# Replacing side chains in an antibody against an AbrB/MazE/SpoVT family protein

How can an antibody cover a surface where greasy side chains lie among charges of both signs? Burying nonpolar groups is generally favorable, but a charge or backbone group that loses its water needs a new partner. This site, on an AbrB/MazE/SpoVT family DNA-binding domain-containing protein from Oscillatoriales, poses both problems at once.

Target sequence: MEIRWLADVVVRIPFEDEVIVLGKGVEAIVPETEYFKNAIASGYAEKILTANIRSEATEKEEPIIDGD

Starting antibody Fv: VH: EVQLLQSGAELVRPGALVKLSCKASGFDVFLHEVHWVKQRPEQGLEWFGWISSLFGFTIYDPKFQGKASITADTSSNTAYLQLSSLTSEDTAVYYCAGFDDDTEAMAYWGQGTSVTVSS VL: DVLMTQTPLSLPVSLGDQASISCRSSQSLLDREGINRLEWYLQKPGQSPKLLIYKASNRASGVPDRFSGSGSGTDFTLKISRVEAEDLGVYYCFQSKYKTGTFGGGTKLEIK

This is the structural model for those sequences.
Amino acid sequence: MEIRWLADVVVRIPFEDEVIVLGKGVEAIVPETEYFKNAIASGYAEKILTANIRSEATEKEEPIIDGD
Amino acid sequence: EVQLLQSGAELVRPGALVKLSCKASGFDVFLHEVHWVKQRPEQGLEWFGWISSLFGFTIYDPKFQGKASITADTSSNTAYLQLSSLTSEDTAVYYCAGFDDDTEAMAYWGQGTSVTVSS
Amino acid sequence: DVLMTQTPLSLPVSLGDQASISCRSSQSLLDREGINRLEWYLQKPGQSPKLLIYKASNRASGVPDRFSGSGSGTDFTLKISRVEAEDLGVYYCFQSKYKTGTFGGGTKLEIK
């Protein structure tokens, strides 16, 4: 899914071996994980909806997070 | 001004458990990641792991997984490092470090806590 | 696993000399945003580490302009144009591209 980070905080999110770095106003394609769902529910990020292509499945890559 | 104030020195026996604290002020442990770094006597820095309280995850260096538990209490603005099954190899200074948004790096460091495992 | 190799391990200098410290990574530290996730830290004797350089070449707040970082991908250099007594200590490079961070082995800057 595509999101826009809204919060005035820089965060690092594990994704595979690497991290995704998000700051205020950054748009990124992220996996549909509990971390990003919670960020949207809490108002830290918003989902970007593309109405013309909403029927197309985005390739879903789940992050591998050690310690979970 | 950011301050990370770590708990006092520990002298412990092998096989014991110790829990080190890192109390933050001017730095929000809920929003910003906290790292832990180990330094054995006369040795270099070893990165241990980090916690994100905002997202509820913890990442460890694999060689310390099972040895260490990194937690946080956001109501007291305090991060913790718990070390179990202590051996002489755990004798070290342990630092906490805070992630900074502007540098995107560990810009804030505690004073370190000395742990001595005495056989 | 990312290996971080620093050279030299020990660097004896006279005050006022130029100093150059190398850090080599076994993997590229250039992330998908085009940022080199390489940092330099200084640990002075008896002190906590202090951030000097972030994103390979940016000086942290309060760091004098005699410090400069350069490099990209796998090869990075920290230079001190005129060493002062307050610069003595151990310098560490650190990669933050991967979810498990890695310090280099350190370079001790000392007076000969």

All structures and binding effects here are computed, not observed in experiments. Numbering is sequential along each chain, and antibody residues are marked heavy or light. Each design is made from, and compared with, the best so far, called the incumbent.

## Heavy Leu54Phe/light Arg32Gly

How would heavy Leu54Phe/light Arg32Gly change the interaction with the target?

Result: Predicted binding is about the same, so the starting design remains the incumbent.

In CDR-H2, heavy Leu54 rests against target Tyr44, and the larger phenylalanine also reaches target Trp5 and Val11. In CDR-L1, glycine gives up the salt bridge from light Arg32 to target Glu18. Heavy Glu33 also loses its packing against target Arg12. Gains and losses may cancel, or each may matter little.

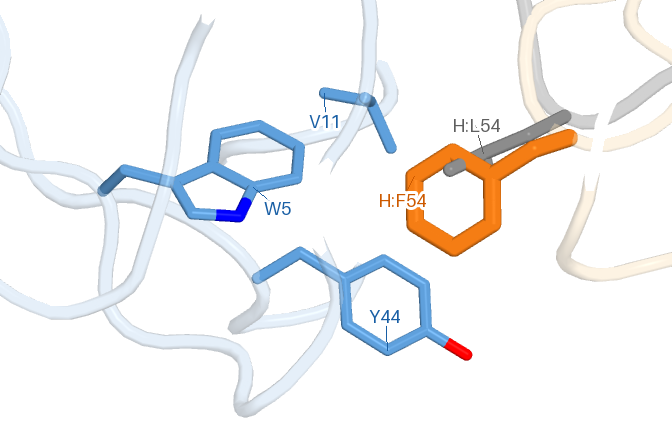
Heavy Leu54Phe, with the old side chain gray, the new one orange, and target Trp5, Val11 and Tyr44 blue. The close-ups each come from a single predicted structure, whose polar contacts are dashed; the discussion ignores those that don't recur across predictions.

## Light Ser96Arg

Should I prioritize light Ser96Arg when choosing which binders to make?

Result: No, predicted binding falls sharply, and the incumbent stays.

Light Ser96, in CDR-L3, hydrogen-bonds through its backbone to target Arg12. Arginine loses that bond and presses a positive charge against the same residue, with light Arg37 now close by too. Repulsion is the likely cause. Light Lys99 also loses its contact with target Pro14 and its hydrogen bond to the target Glu16 backbone.

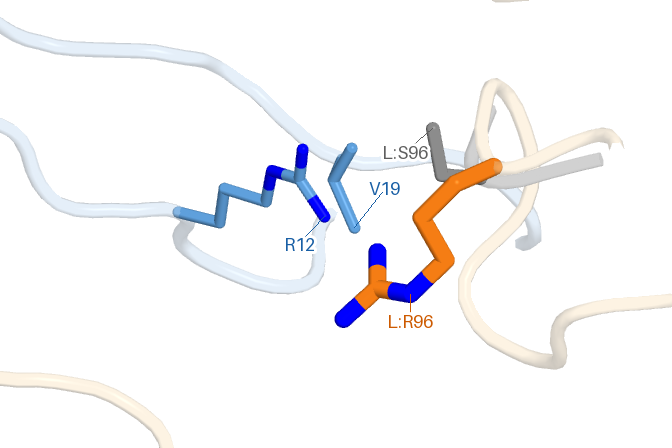
Light Ser96Arg with target Arg12 and Val19.

## Heavy Trp50Lys

Would the heavy Trp50Lys design bind more weakly than the incumbent, or more strongly?

Result: Much more weakly, by prediction, so tryptophan stays.

Heavy Trp50, in CDR-H2, lies against target Arg12 and Pro14, both good partners for an aromatic face. Lysine loses both packing contacts and puts a positive charge near the arginine, probably a double penalty.

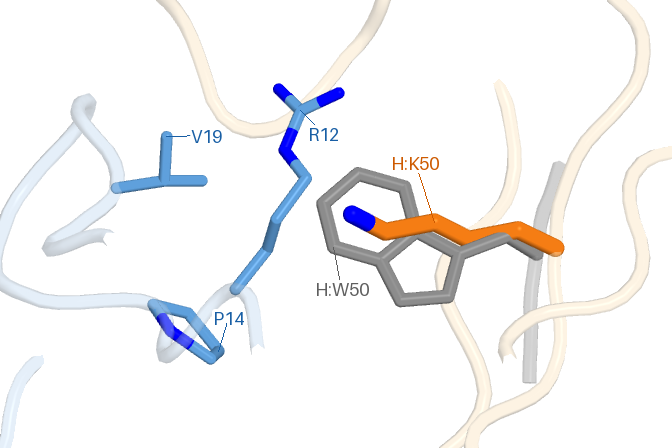
Heavy Trp50Lys with target Arg12, Pro14 and Val19.

## Heavy Phe55Ile/light Lys97Ile

What would you expect heavy Phe55Ile/light Lys97Ile to do to binding, if anything?

Result: Probably nothing much; computed binding is similar, and neither replacement is kept.

At heavy position 55 in CDR-H2, isoleucine still touches target Val11 and Ile13 but trades target Trp5 for Tyr35. Light Lys97, in CDR-L3, forms a salt bridge with target Glu18 and a backbone hydrogen bond with target Val19, whereas isoleucine only grazes them. Either those bonds contribute little or the heavy replacement compensates.

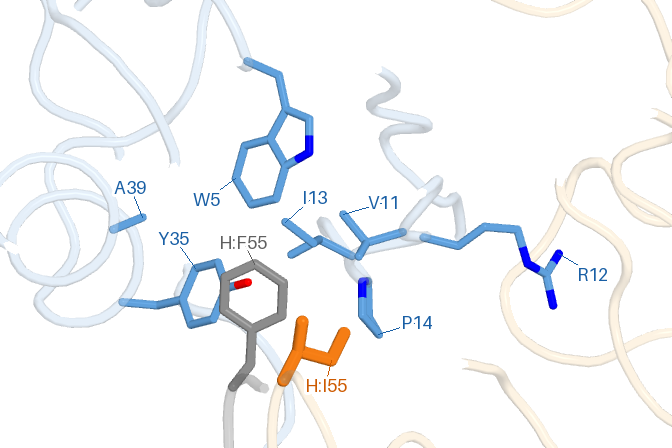
Heavy Phe55Ile with target residues including Trp5, Val11, Ile13 and Tyr35.

## Heavy Glu33Trp/light Lys99Tyr

How would heavy Glu33Trp/light Lys99Tyr alter the interaction?

Result: It is predicted to weaken it greatly, and the incumbent stands.

Heavy Glu33, in CDR-H1, forms a salt bridge with target Arg12. Tryptophan touches that arginine but cannot balance its charge, and heavy Trp50 loses contact with it. At light position 99 in CDR-L3, tyrosine keeps its contacts with target Pro14 and Asp17 but swaps a hydrogen bond to target Glu16 for packing. The lost salt bridge is a plausible cause, though the pair cannot be separated.

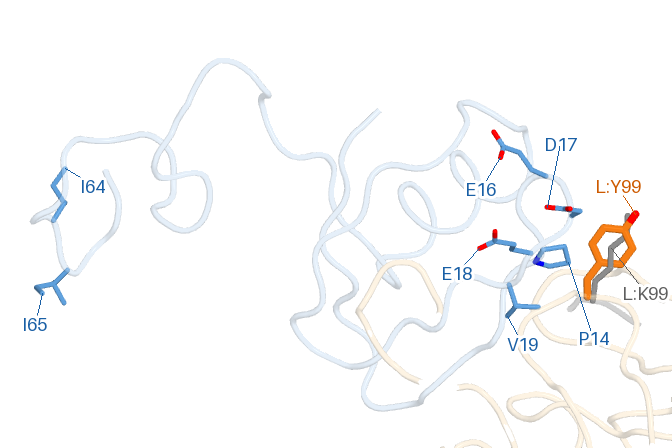
Light Lys99Tyr with target residues including Pro14, Glu16 and Asp17.

## Light Ser96Asn

Does light Ser96Asn deserve priority?

Result: Not particularly; modelled binding is roughly unchanged, so serine stays.

Asparagine preserves the backbone hydrogen bond to target Arg12 and adds another bond to it. The addition may only repay the cost of shedding water. Unlike arginine, this modest, neutral side chain appears tolerated.

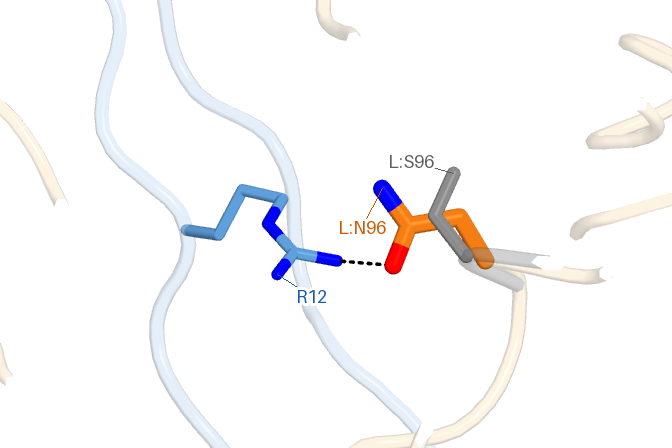
Light Ser96Asn with target Arg12.

## Light Thr100Tyr

Would light Thr100Tyr make binding weaker or stronger?

Result: Probably neither; the predictions are roughly equal, and the incumbent remains.

Neither residue at this CDR-L3 position makes lasting contact with the target, so the ring seems to have nothing to offer. Neighboring light Lys99 loses its hydrogen bond to the target Glu16 backbone without evident cost.

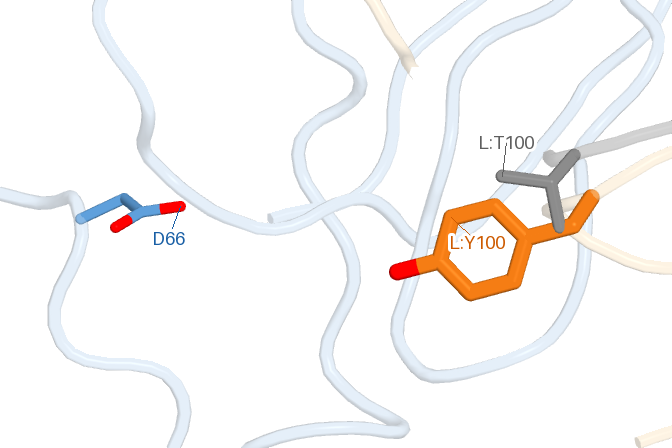
Light Thr100Tyr with target Asp66.

## Heavy Asp101Tyr/light Lys99Asn

Could you tell me what to expect from heavy Asp101Tyr/light Lys99Asn?

Result: Binding is expected to weaken, so both replacements are dropped.

Heavy Asp101, in CDR-H3, sits against target loop residues Val9 and Val10 and hydrogen-bonds to the latter's backbone. Tyrosine keeps the packing without the bond. Light Asn99 retains the bonds to the target Glu16 and Asp17 backbone but no longer reaches target Pro14. Either loss could be responsible. New contacts, from heavy Glu33 to the target Arg12 backbone and heavy Glu104 to target Val21, apparently fail to compensate.

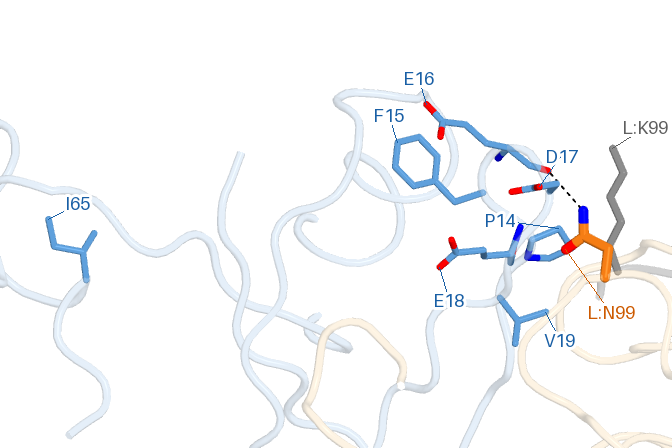
Light Lys99Asn with target residues including Pro14, Glu16 and Asp17.

## Heavy Thr58Tyr/light Tyr98Phe

How would heavy Thr58Tyr/light Tyr98Phe affect the interaction?

Result: Little change is predicted, and the incumbent holds.

Heavy position 58, in CDR-H2, has no stable target contact before or after. In CDR-L3, light Phe98 lies against target Asp17 and Glu18 as tyrosine does, suggesting that the hydroxyl is dispensable.

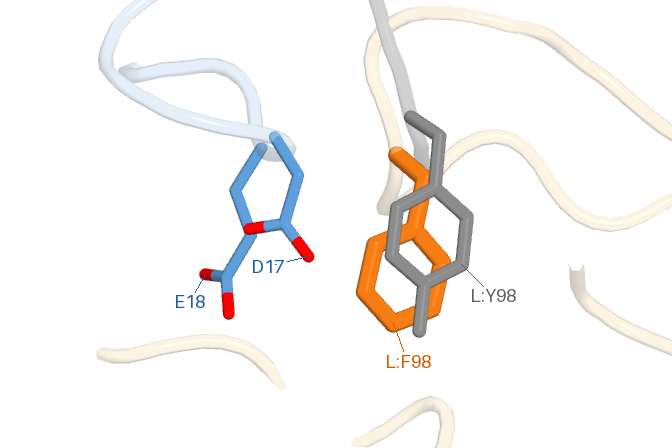
Light Tyr98Phe with target Asp17 and Glu18.

## Heavy Phe30Tyr/heavy Phe99Met

Should I move heavy Phe30Tyr/heavy Phe99Met up my list?

Result: There is no particular reason to; computed binding is about level, and neither is kept.

Either ring at heavy position 30, in CDR-H1, only brushes target Tyr44. In CDR-H3, heavy Met99 preserves phenylalanine's contacts with target Val10 and Arg12, plausibly because its long, flexible side chain can cover similar ground.

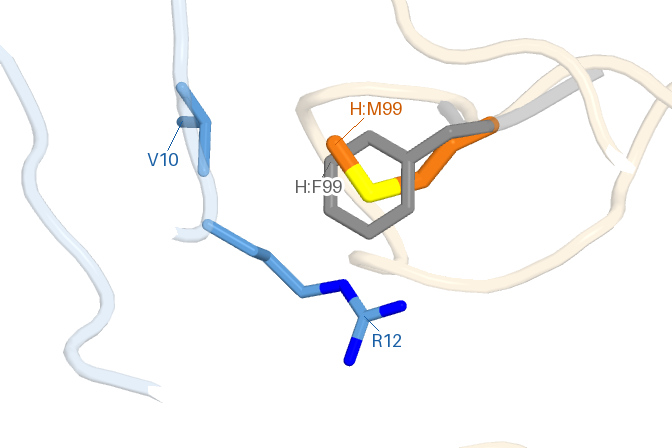
Heavy Phe99Met with target Val10 and Arg12.

## Heavy Leu54Ile

Would the heavy Leu54Ile design bind less tightly than the incumbent, or more?

Result: The two are predicted to bind about equally, so leucine stays.

Both isomers rest against target Tyr44. This loop contact seems indifferent to where the nonpolar side chain branches.

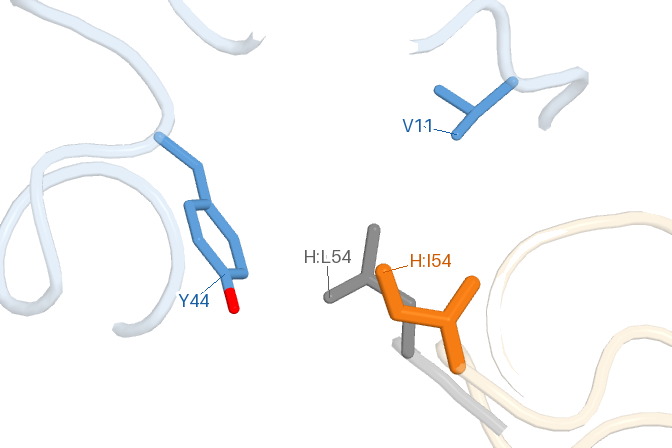
Heavy Leu54Ile with target Val11 and Tyr44.

## Heavy Phe99Ile

What, if anything, would you expect heavy Phe99Ile to do to binding strength?

Result: Reduce it, according to the prediction, so phenylalanine stays.

Isoleucine loses target Val10 and scarcely reaches target Arg12, although heavy Glu104 picks up target Val21. Set beside methionine, this suggests that being nonpolar is not enough here: a shorter side chain that branches near the backbone may lack the reach.

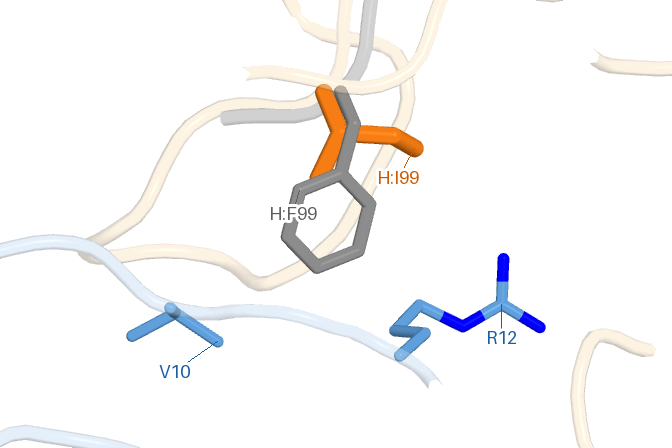
Heavy Phe99Ile with target Val10 and Arg12.

## Heavy Phe55Leu/heavy Asp101Ser

How would heavy Phe55Leu/heavy Asp101Ser change the interaction?

Result: It is predicted to strengthen it, and this design becomes the incumbent.

Heavy Phe55 touches target Trp5, Val11 and Ile13, while leucine touches target Val11 and the helical Phe36. Heavy Ser101 keeps aspartate's contacts with target Val9 and Val10, including the hydrogen bond to the latter's backbone. Leucine may fit better between strand and helix, and serine may avoid the cost of a charge beside two valines. Neither can be credited alone.

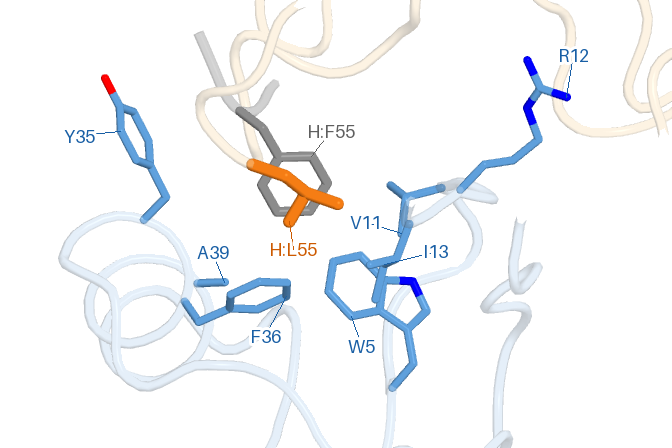
Heavy Phe55Leu with target residues including Trp5, Val11, Ile13 and Phe36.

## Heavy Leu31Glu

Should I prioritize adding heavy Leu31Glu?

Result: Yes, predicted binding rises, and it joins heavy Leu55 and Ser101 in the incumbent.

Heavy Leu31, in CDR-H1, leans against target Tyr44. Glutamate keeps that contact and adds a hydrogen bond, and heavy Phe30 now settles against the same tyrosine. A carboxylate is a good acceptor for a tyrosine hydroxyl, which may explain the gain.

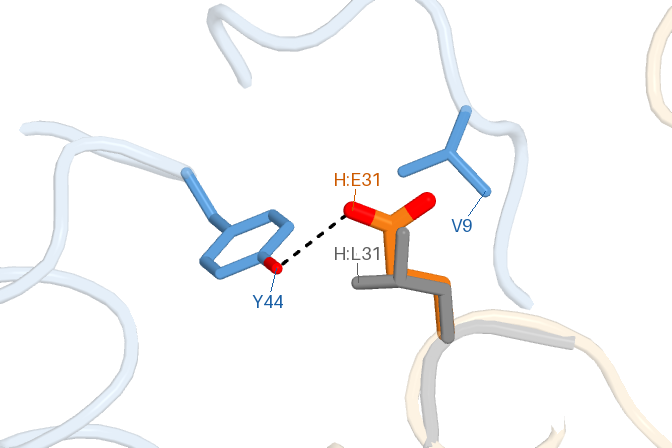
Heavy Leu31Glu with target Val9 and Tyr44.

## Heavy Leu55Phe/heavy Glu104Gly

Would heavy Leu55Phe/heavy Glu104Gly bind more weakly than the incumbent, or more strongly?

Result: Far more weakly, by prediction, so neither replacement is kept.

In this incumbent, heavy Leu55 touches target Trp5 as well as Val11 and Phe36. Phenylalanine keeps these and adds target Ile13. In CDR-H3, glycine removes heavy Glu104's contact with target Val10. Heavy Phe99 also loses that valine, and heavy His32 and Ser101 lose target Val9. Glycine may loosen the loop, but the returning phenylalanine could share the blame.

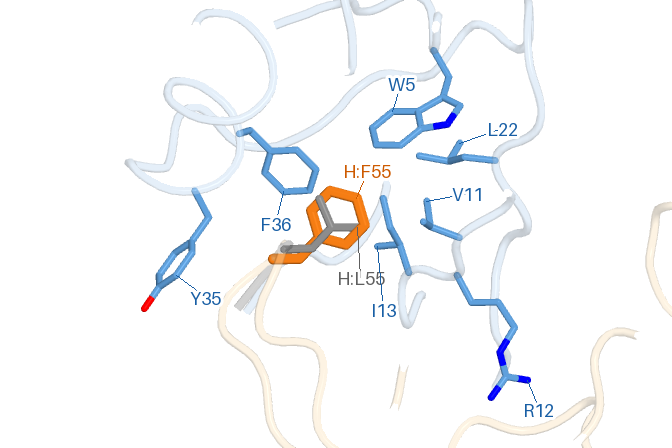
Heavy Leu55Phe with target residues including Trp5, Val11, Ile13 and Phe36.

## Which design comes out best?

The final incumbent carries heavy Leu31Glu/heavy Phe55Leu/heavy Asp101Ser, with the light chain unchanged. It is predicted to bind far better than the start, and its interface is modelled with confidence.

Final sequence: VH: EVQLLQSGAELVRPGALVKLSCKASGFDVFEHEVHWVKQRPEQGLEWFGWISSLLGFTIYDPKFQGKASITADTSSNTAYLQLSSLTSEDTAVYYCAGFDSDTEAMAYWGQGTSVTVSS VL: DVLMTQTPLSLPVSLGDQASISCRSSQSLLDREGINRLEWYLQKPGQSPKLLIYKASNRASGVPDRFSGSGSGTDFTLKISRVEAEDLGVYYCFQSKYKTGTFGGGTKLEIK

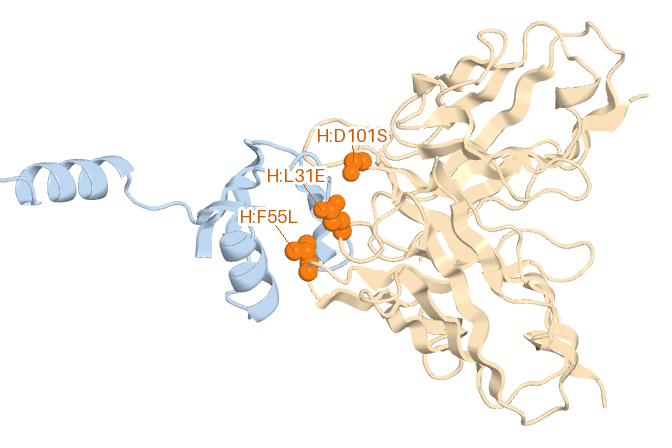
The final complex, with the target pale blue, the antibody pale orange, and side chains that differ from the start as orange spheres.

## What does this target want from a binder?

The predictions favor surrounding target Arg12 with an acid at heavy position 33, an aromatic ring at heavy 50, a far-reaching nonpolar side chain at heavy 99, and a small neutral residue at light 96.

Along target Val9 and Val10, they favor keeping heavy Glu104's packing and the hydrogen bond from heavy 101. Serine there does best in combination with leucine at heavy 55, which meets target Trp5, Val11 and Phe36. Target Tyr44 suits a hydrogen-bonding glutamate at heavy 31, with nonpolar support from heavy 30 and 54. Light 97 to 99 hold target Glu16 to Val19 through packing and backbone bonds, and light 97 and 98 appear tolerant of change.

The predictions argue most clearly against positive charge near target Arg12 and against isoleucine at heavy 99. Paired replacements also suggest caution about removing heavy Glu33's salt bridge or putting glycine at heavy 104, while adding rings at positions that do not touch the target brings no predicted gain.